The target is an HTH LytTR-type domain-containing protein from Prevotellaceae.

Target sequence: MDKKYILLSNSNTLIKIPIECLVCIMSDGSYSIVSLIDRTTYTFSFNLHSFEIFLESQLGLESQKFIRVGKSLIVNSEYIFSIDIQKQEIVLSDHEMRIKLHQKASKEALKELKSIIEESINKKRIKI

Starting minibinder sequence: GKSVEEFLEELMEAAENGDLRGIARAVQSVAEELSKEEREEFFARAFEKLGEYDSPKYKQYREFVKQLKLAVQ

Structure prediction before any mutation:
């Protein structure tokens, strides 16, 4: 059974992350903070743009589920529970409701995210 | 195929151009085409060359290559 995962390391930690466990990545400037489904976080010393390209290079087409939201956030689209543009809020949750994360993003970033998600749903209704 | 030196040149050209995808492609090609011993030489020399630059951009490149190295081993 082939599972997709990424391997990441910092000075004290080596972690093998199955992509289904990766909820979001946040930026605090030059660091990226990875949040997993079990609520643990891990910090890595390369920026969010580098993390985007890293995901693309390692996962190929599977990386498309990870969507950049503004300057400070990458979300796993499979965890999007709700998008509220007026409140500038995205809620991330798993289908078992074990985790519920509230993140802030600009109205423009959330409008773009909502559009991307809606377009993705429409494409899935067209058979190839 | 390409030598260690040729892949190093490819990596450094990509870094000079700010081409993260080019860096990732070079590392992937190294993993596919070079022996284990040649890959170790490539990474050791890559970190030395990237380490010659004292800038936030090249610090990010070193960290990026470090994570890529882990992924291909």
């Amino acid at each position: 059974m082939d599972k997709k995962y990424i391997l990441l390391s910092n000075s004290n930690t080596l972690i093998k992350i199955p992509i289904e466990c990766l909820v979001c990545i946040m930026s605090d400037g030059s660091y990226s903070i990875v949040s997993l489904i079990d609520r643990t976080t891990y910090t890595f010393s390369f920026n969010l743009h580098s993390f985007e390209i890293f995901l693309e290079s390692q996962l190929g087409l599977e990386s498309q589920k990870f969507i950049r939201v503004g300057k400070s956030l990458i979300v796993n689209s499979e965890y999007i529970f709700s998008i509220d543009i007026q409140k500038q809020e995205i809620v991330l949750s798993d289908h078992e409701m074990r985790i519920k994360l509230h993140q802030k993003a600009s109205k423009e970033a959330l409008k773009e995210l909502k559009s991307i998600i809606e377009e993705s749903i429409n494409k899935k209704r067209i058979k190839i | 195929g390409k030598s260690v030196e040729e892949f190093l040149e490819e990596l450094m050209e990509a870094a000079e151009n700010g081409d993260l995808r080019g860096i990732a492609r070079a590392v992937q090609s190294v993993a596919e085409e070079l022996s284990k011993e040649e890959r170790e030489e490539f990474f050791a020399r890559a970190f030395e060359k990237l380490g010659e630059y004292d800038s936030p951009k090249y610090k990010q490149y070193r960290e990026f290559v470090k994570q890529l190295k882990l992924a291909v081993q």

All structures and effects on binding described here are computed predictions, not measurements.

Think of the binder swaps F64→A and Q67→K as a large downgrade to predicted binding. Both sit in helix 4, where F64 rests against the target's F46, S50, I53 and F54, while Q67 meets target L8, F46 and F54 and hydrogen bonds to the backbone of S9. The candidate cannot be placed reliably on the target. Alanine probably leaves the hydrophobic patch uncovered, and lysine brings a charge beside it, but their effects cannot be separated.

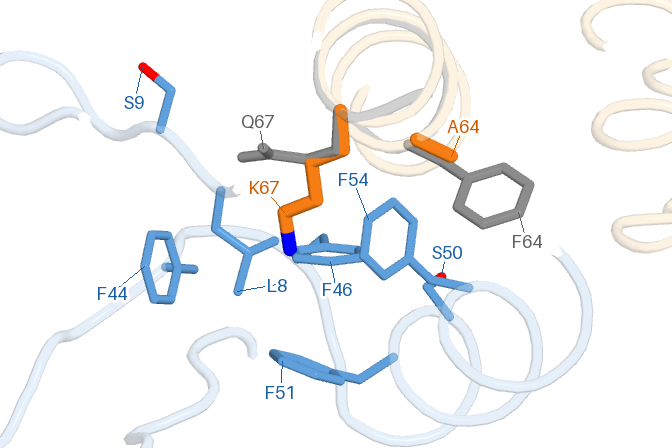
Q67→K and F64→A near target S9, F46 and F54, with old side chains in gray, new ones in orange and target residues in blue. These views use one predicted model apiece and draw its polar contacts as dashes; the description keeps to bonds found in a majority of the models.

Binding of the target after Q60→D, F64→H and L70→F is predicted to deteriorate sharply, and no dependable pose emerges. In the starting helix 4, Q60 lies against target F46 and bonds to the N47 backbone, while L70 covers target strand residues L7, L8, S9 and L14. Aspartate shortens the reach of position 60, histidine makes 64 more polar, and phenylalanine adds bulk at 70; any of these could spoil the fit.

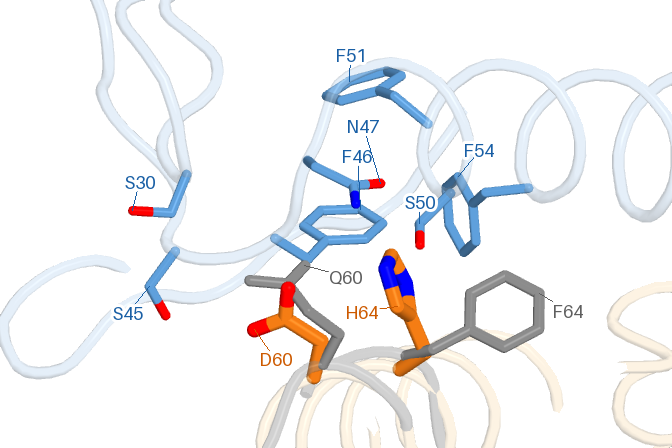
Q60→D and F64→H beside target F46, N47, S50 and F54.

Modelled binding under F64→L, Q67→D and L70→K is severely impaired, leaving the binder's position uncertain. Leucine keeps position 64 hydrophobic but gives up the ring. The other swaps put charges where the binder met the target's leucines and phenylalanines, surfaces that would offer little compensation for stripping water from a charged group.

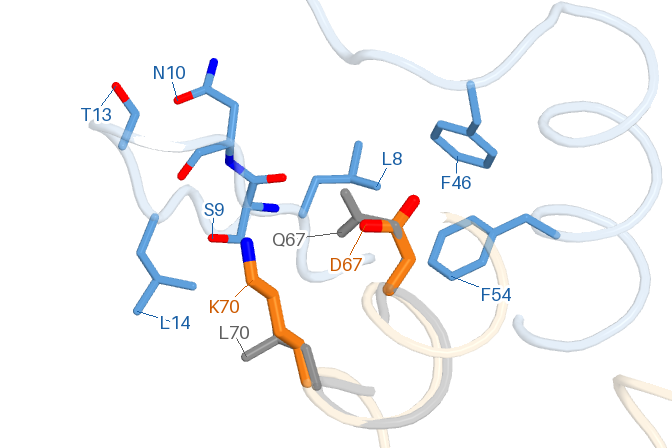
Q67→D and L70→K beside target L8, S9, L14 and F46.

The predicted change in binding for E63→F, F64→Y and L70→R is a large decrease. With no trustworthy complex, the explanation rests on the old contacts. Phenylalanine cannot reproduce the hydrogen bond from binder E63, in helix 4, to target S45, while tyrosine's hydroxyl and arginine's charge would face largely nonpolar surfaces.

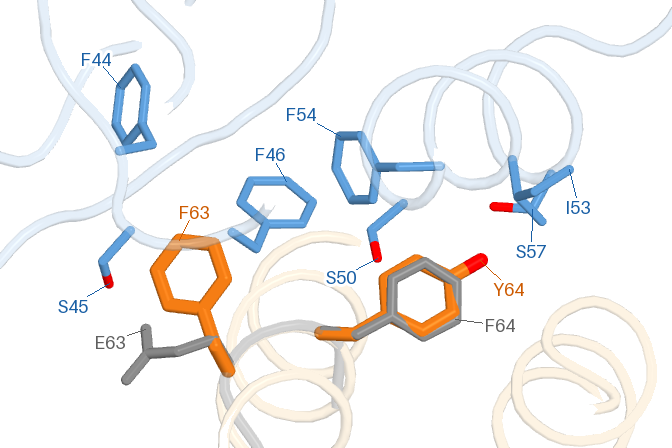
F64→Y and E63→F beside target S45, F46, I53 and F54.

The computed affinity conferred by Q67→K and L70→M falls far below that of the best design so far, still the starting sequence. Binder F64 is intact, yet no convincing pose forms, so that ring alone is not enough. Lysine beside target L8, F46 and F54 seems the likelier cause, although flexible methionine may also cover the target strand less well than leucine.

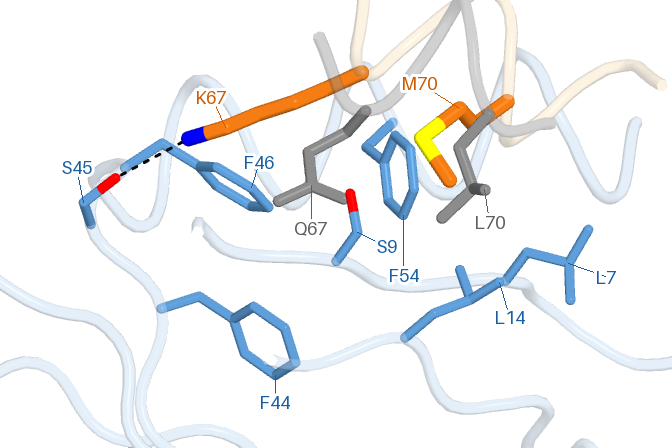
Q67→K and L70→M beside target L7, S9, L14 and F46.

After R21→Y and Q67→W, the expected affinity is much lower, and the binding mode is unresolved. Binder R21, in helix 2, leans on target I53 and forms a salt bridge with E56, which tyrosine cannot maintain. Tryptophan may also be too large for the place where binder Q67 reaches the target's S9 backbone.

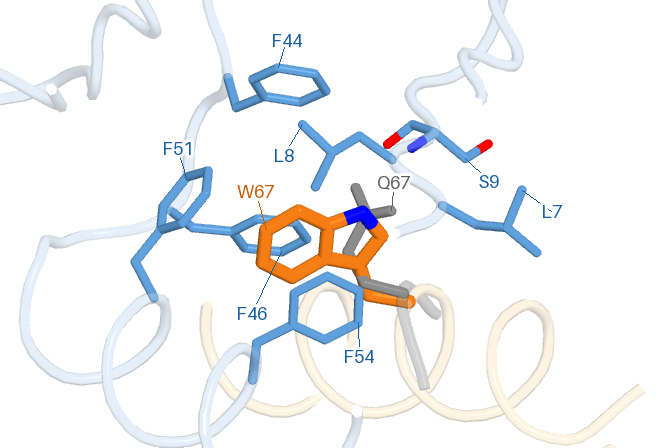
Q67→W beside target L8, S9, F46 and F54.

Think of Q60→N, F64→Y and L70→E as a major setback for predicted binding. The candidate finds no reliable seat on the target. Glutamate would set a negative charge against target L7, L8 and L14, asparagine may fall short of the target's N47 backbone, and tyrosine again adds a hydroxyl at the hydrophobic patch.

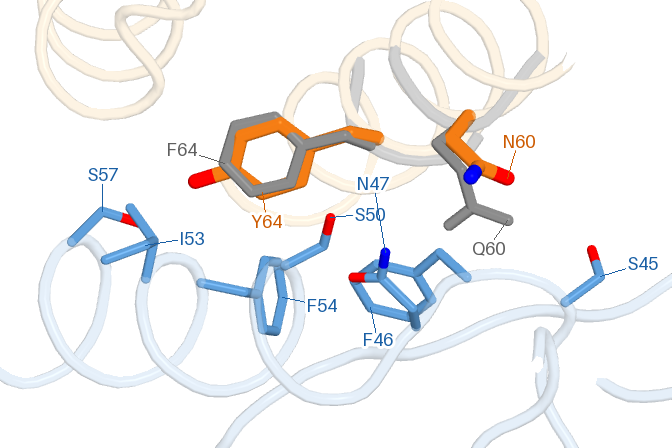
F64→Y and Q60→N beside target F46, N47, S50 and F54.

Binding of the target after A24→L and L70→G is predicted to deteriorate, though less steeply than for the preceding candidates. In helix 2, L24 rests against target S57, which alanine only grazed. Binder G70, however, merely brushes target L7, giving up leucine's broad coverage of the strand. Elsewhere, binder A71 gains contact with target F54, and binder F64 loses target F46. The lost packing, perhaps with glycine's tendency to loosen a helix, plausibly outweighs the gains.

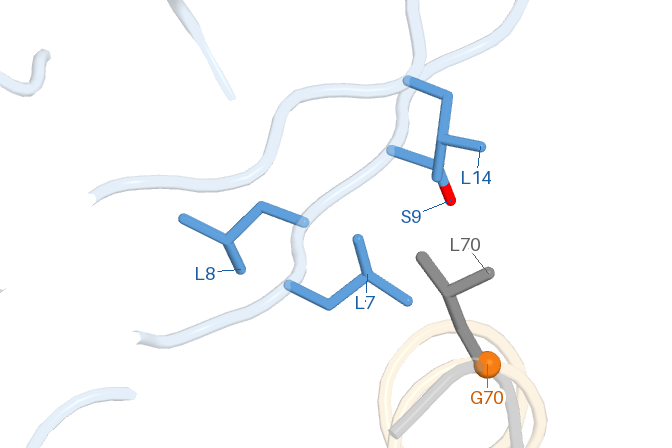
L70→G beside target L7, L8, S9 and L14.

Modelled binding under Q60→E, Q67→N and A71→N is improved. Near the end of helix 4, A71 touched only target Q58; N71 keeps that contact, lies against target L7 and hydrogen bonds to its backbone. Binder N67 lets go of target F54 but retains L8, F46 and the S9 backbone bond. Binder E60 still meets target F46 and the N47 backbone and adds a hydrogen bond to S50, although binder F64 loses its contact with F46.

Side-chain amides can both donate and accept hydrogen bonds, so the asparagines appear well suited to the exposed backbone of a strand. No swap can be credited alone, and all three are carried forward in the best design so far.

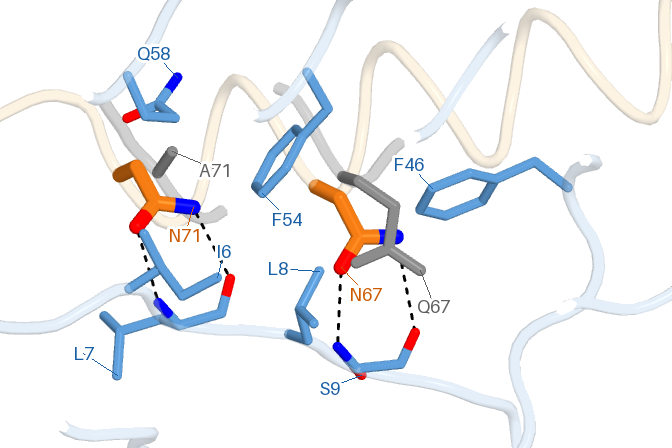
Q67→N and A71→N beside target L7, L8, S9 and Q58.

The predicted change in binding for L20→A, L68→E and N71→Q is a steep decrease, with no well-defined complex. Binder L20, in helix 2, covers target H49, S50 and I53, and binder L68, in helix 4, meets target F54. Trimming one and charging the other probably weakens the hydrophobic hold on the target helix, while the longer glutamine may misplace the amide that bonded to target L7.

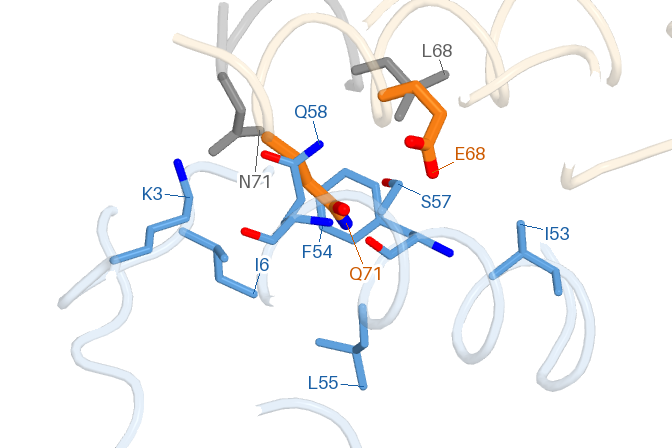
N71→Q and L68→E beside target I6, F54 and Q58.

The computed affinity conferred by R21→K, E60→N and F64→Y trails that of the best design so far by a wide margin. The binder shifts: K21 and N60 make no lasting target contact, and Y64 only skims target T41 instead of sitting on S50, I53 and F54. Binder L70 also loses target L8 and L14. Even conservative swaps can thus dislodge the interface in combination. Every candidate with Y64 has fared badly, though never with that swap alone.

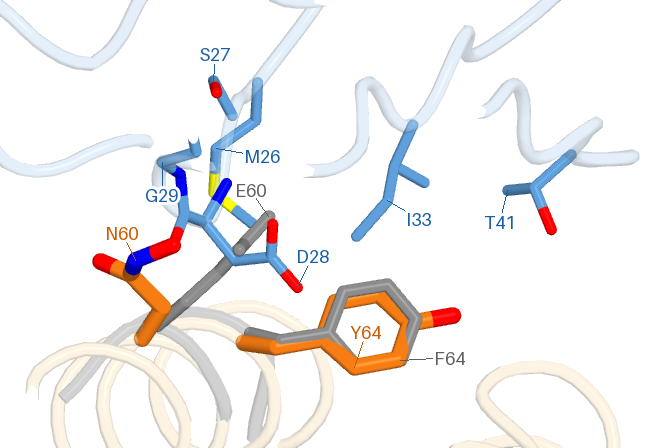
F64→Y and E60→N with target D28, I33 and T41.

After A24→E, F64→W and N67→G, the expected affinity is far lower, and no pose can be trusted. Glycine removes the binder amide that bonded to target S9, along with its packing against L8 and F46. Tryptophan may crowd the target helix around I53 and F54, while the effect of glutamate near target S57 is unclear.

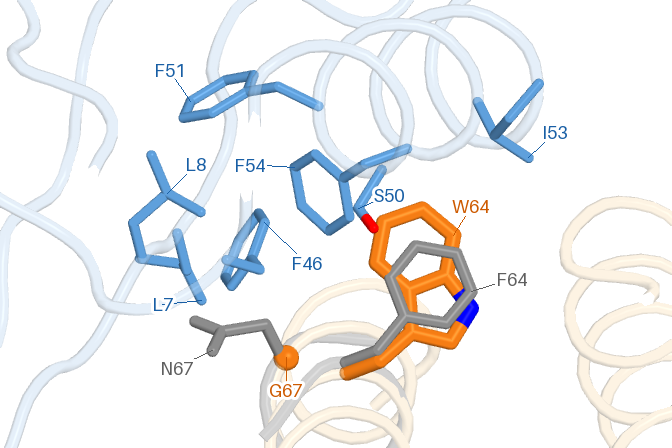
F64→W and N67→G beside target L8, F46, I53 and F54.

Think of L20→W, Q28→Y and N67→R as a heavy loss in predicted binding. The candidate has no settled placement. Tryptophan may overfill leucine's position against target H49, S50 and I53, and arginine puts a long, charged side chain where a compact amide met the target strand. Binder Q28, in helix 2, had no persistent target contact, so the contacts say little about its replacement.

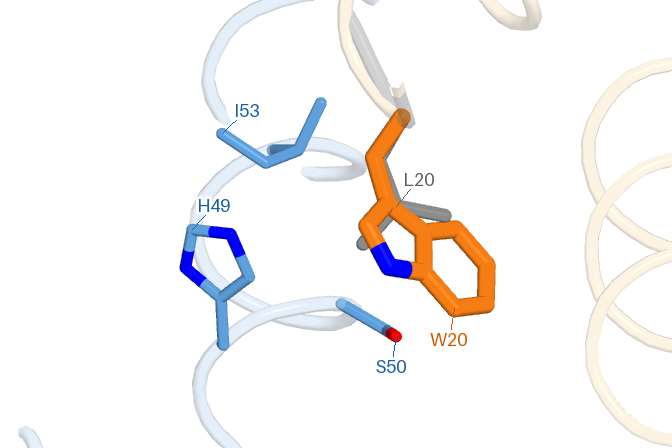
L20→W beside target H49, S50 and I53.

Binding of the target after L68→W, N71→I and Q73→N is predicted to weaken greatly, leaving the arrangement of the complex in doubt. Isoleucine's side chain cannot hydrogen bond to the target's L7 backbone, and tryptophan may not fit where leucine met target F54. Binder Q73, in the terminal loop, had no regular target partner to lose.

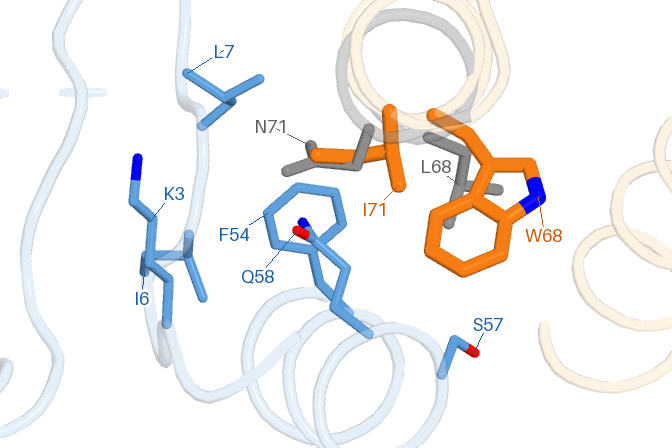
N71→I and L68→W beside target L7, F54 and Q58.

Modelled binding under R21→M, A24→L and E60→Q is strongly impaired, and the candidate does not dock convincingly. Methionine forfeits the salt bridge to target E56, a plausible cause. Leucine at binder position 24 and glutamine at 60 have each appeared in a defined complex, although added bulk near target S57 or a lost bond to S50 could still matter here.

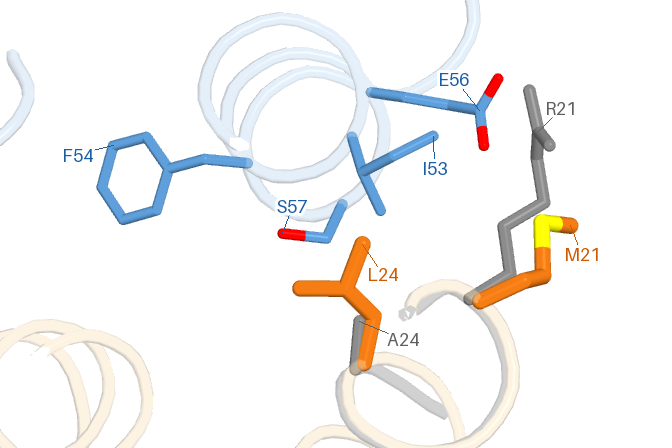
R21→M and A24→L beside target I53, E56 and S57.

The predicted change in binding for N67→S and N71→A is a large drop, with no credible pose. Both swaps remove amides that bonded to the target backbone, at S9 and L7 respectively. The starting binder tolerated A71 alongside Q67, which suggests that serine is too short to hold the strand without help from position 71.

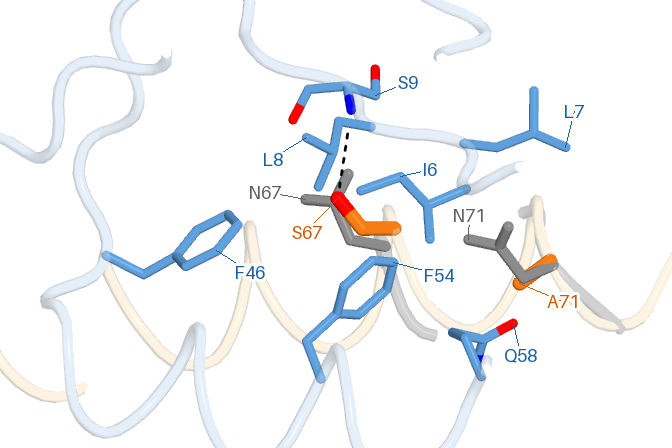
N67→S and N71→A beside target L7, L8, S9 and Q58.

The computed affinity conferred by A24→V and P56→K exceeds that of the best design so far. Binder V24 settles against target S57, which alanine scarcely reached. In helix 4, K56 lightly touches target S30, where proline made no sustained contact. Binder E63 also picks up packing and hydrogen bonds with target S45, including its backbone, while binder F64 loses target I53. Valine may fill a small gap, and replacing proline may let helix 4 adjust, but neither effect is isolated. Both swaps are kept.

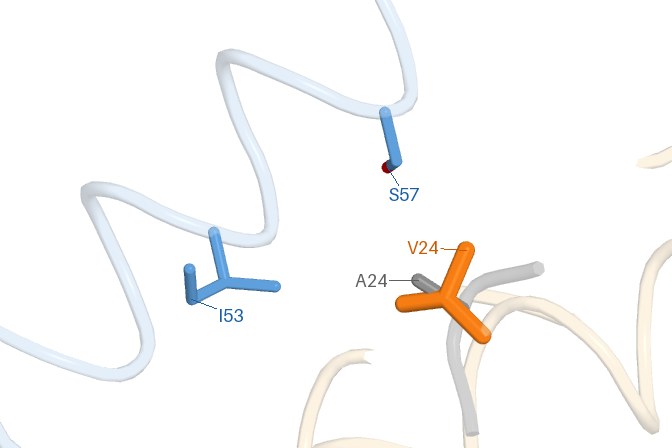
A24→V beside target I53 and S57.

This candidate is the best overall. It carries A24→V, P56→K, Q60→E, Q67→N and A71→N, has a confidently modelled interface, and is predicted to bind far better than the starting design.

Final sequence: GKSVEEFLEELMEAAENGDLRGIVRAVQSVAEELSKEEREEFFARAFEKLGEYDSKKYKEYREFVKNLKLNVQ

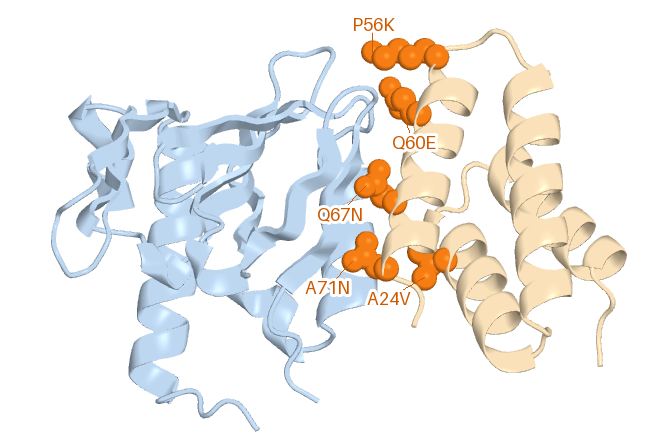
The final complex, with the target in pale blue, the binder in pale orange and side chains that differ from the start as orange spheres.

The predictions favor a binder whose helix 4 combines hydrophobic packing with hydrogen bonds to the target backbone. Binder F64 covers target F46, S50 and F54, binder L68 also meets F54, and binder L70 lies along target L7 and S9. Compact, neutral amides suit binder positions 67 and 71, which bond to the backbone of target S9 and L7. Glutamates suit positions 60 and 63, facing the target loop at F46 and S45, although E60 retains only its packing in the final model. From helix 2, the favored residues are leucine at 20 against the target helix, arginine at 21 paired with target E56, and a small hydrophobic residue such as valine at 24 against target S57.

The predictions disfavor candidates that replace binder F64, even with another aromatic residue, or that put charges at 67, 68 or 70, place tryptophan in the interface, give up R21, or strip away the amides facing the strand. Because every candidate combines swaps, these preferences are inferences from groups of changes and are less certain for any single position.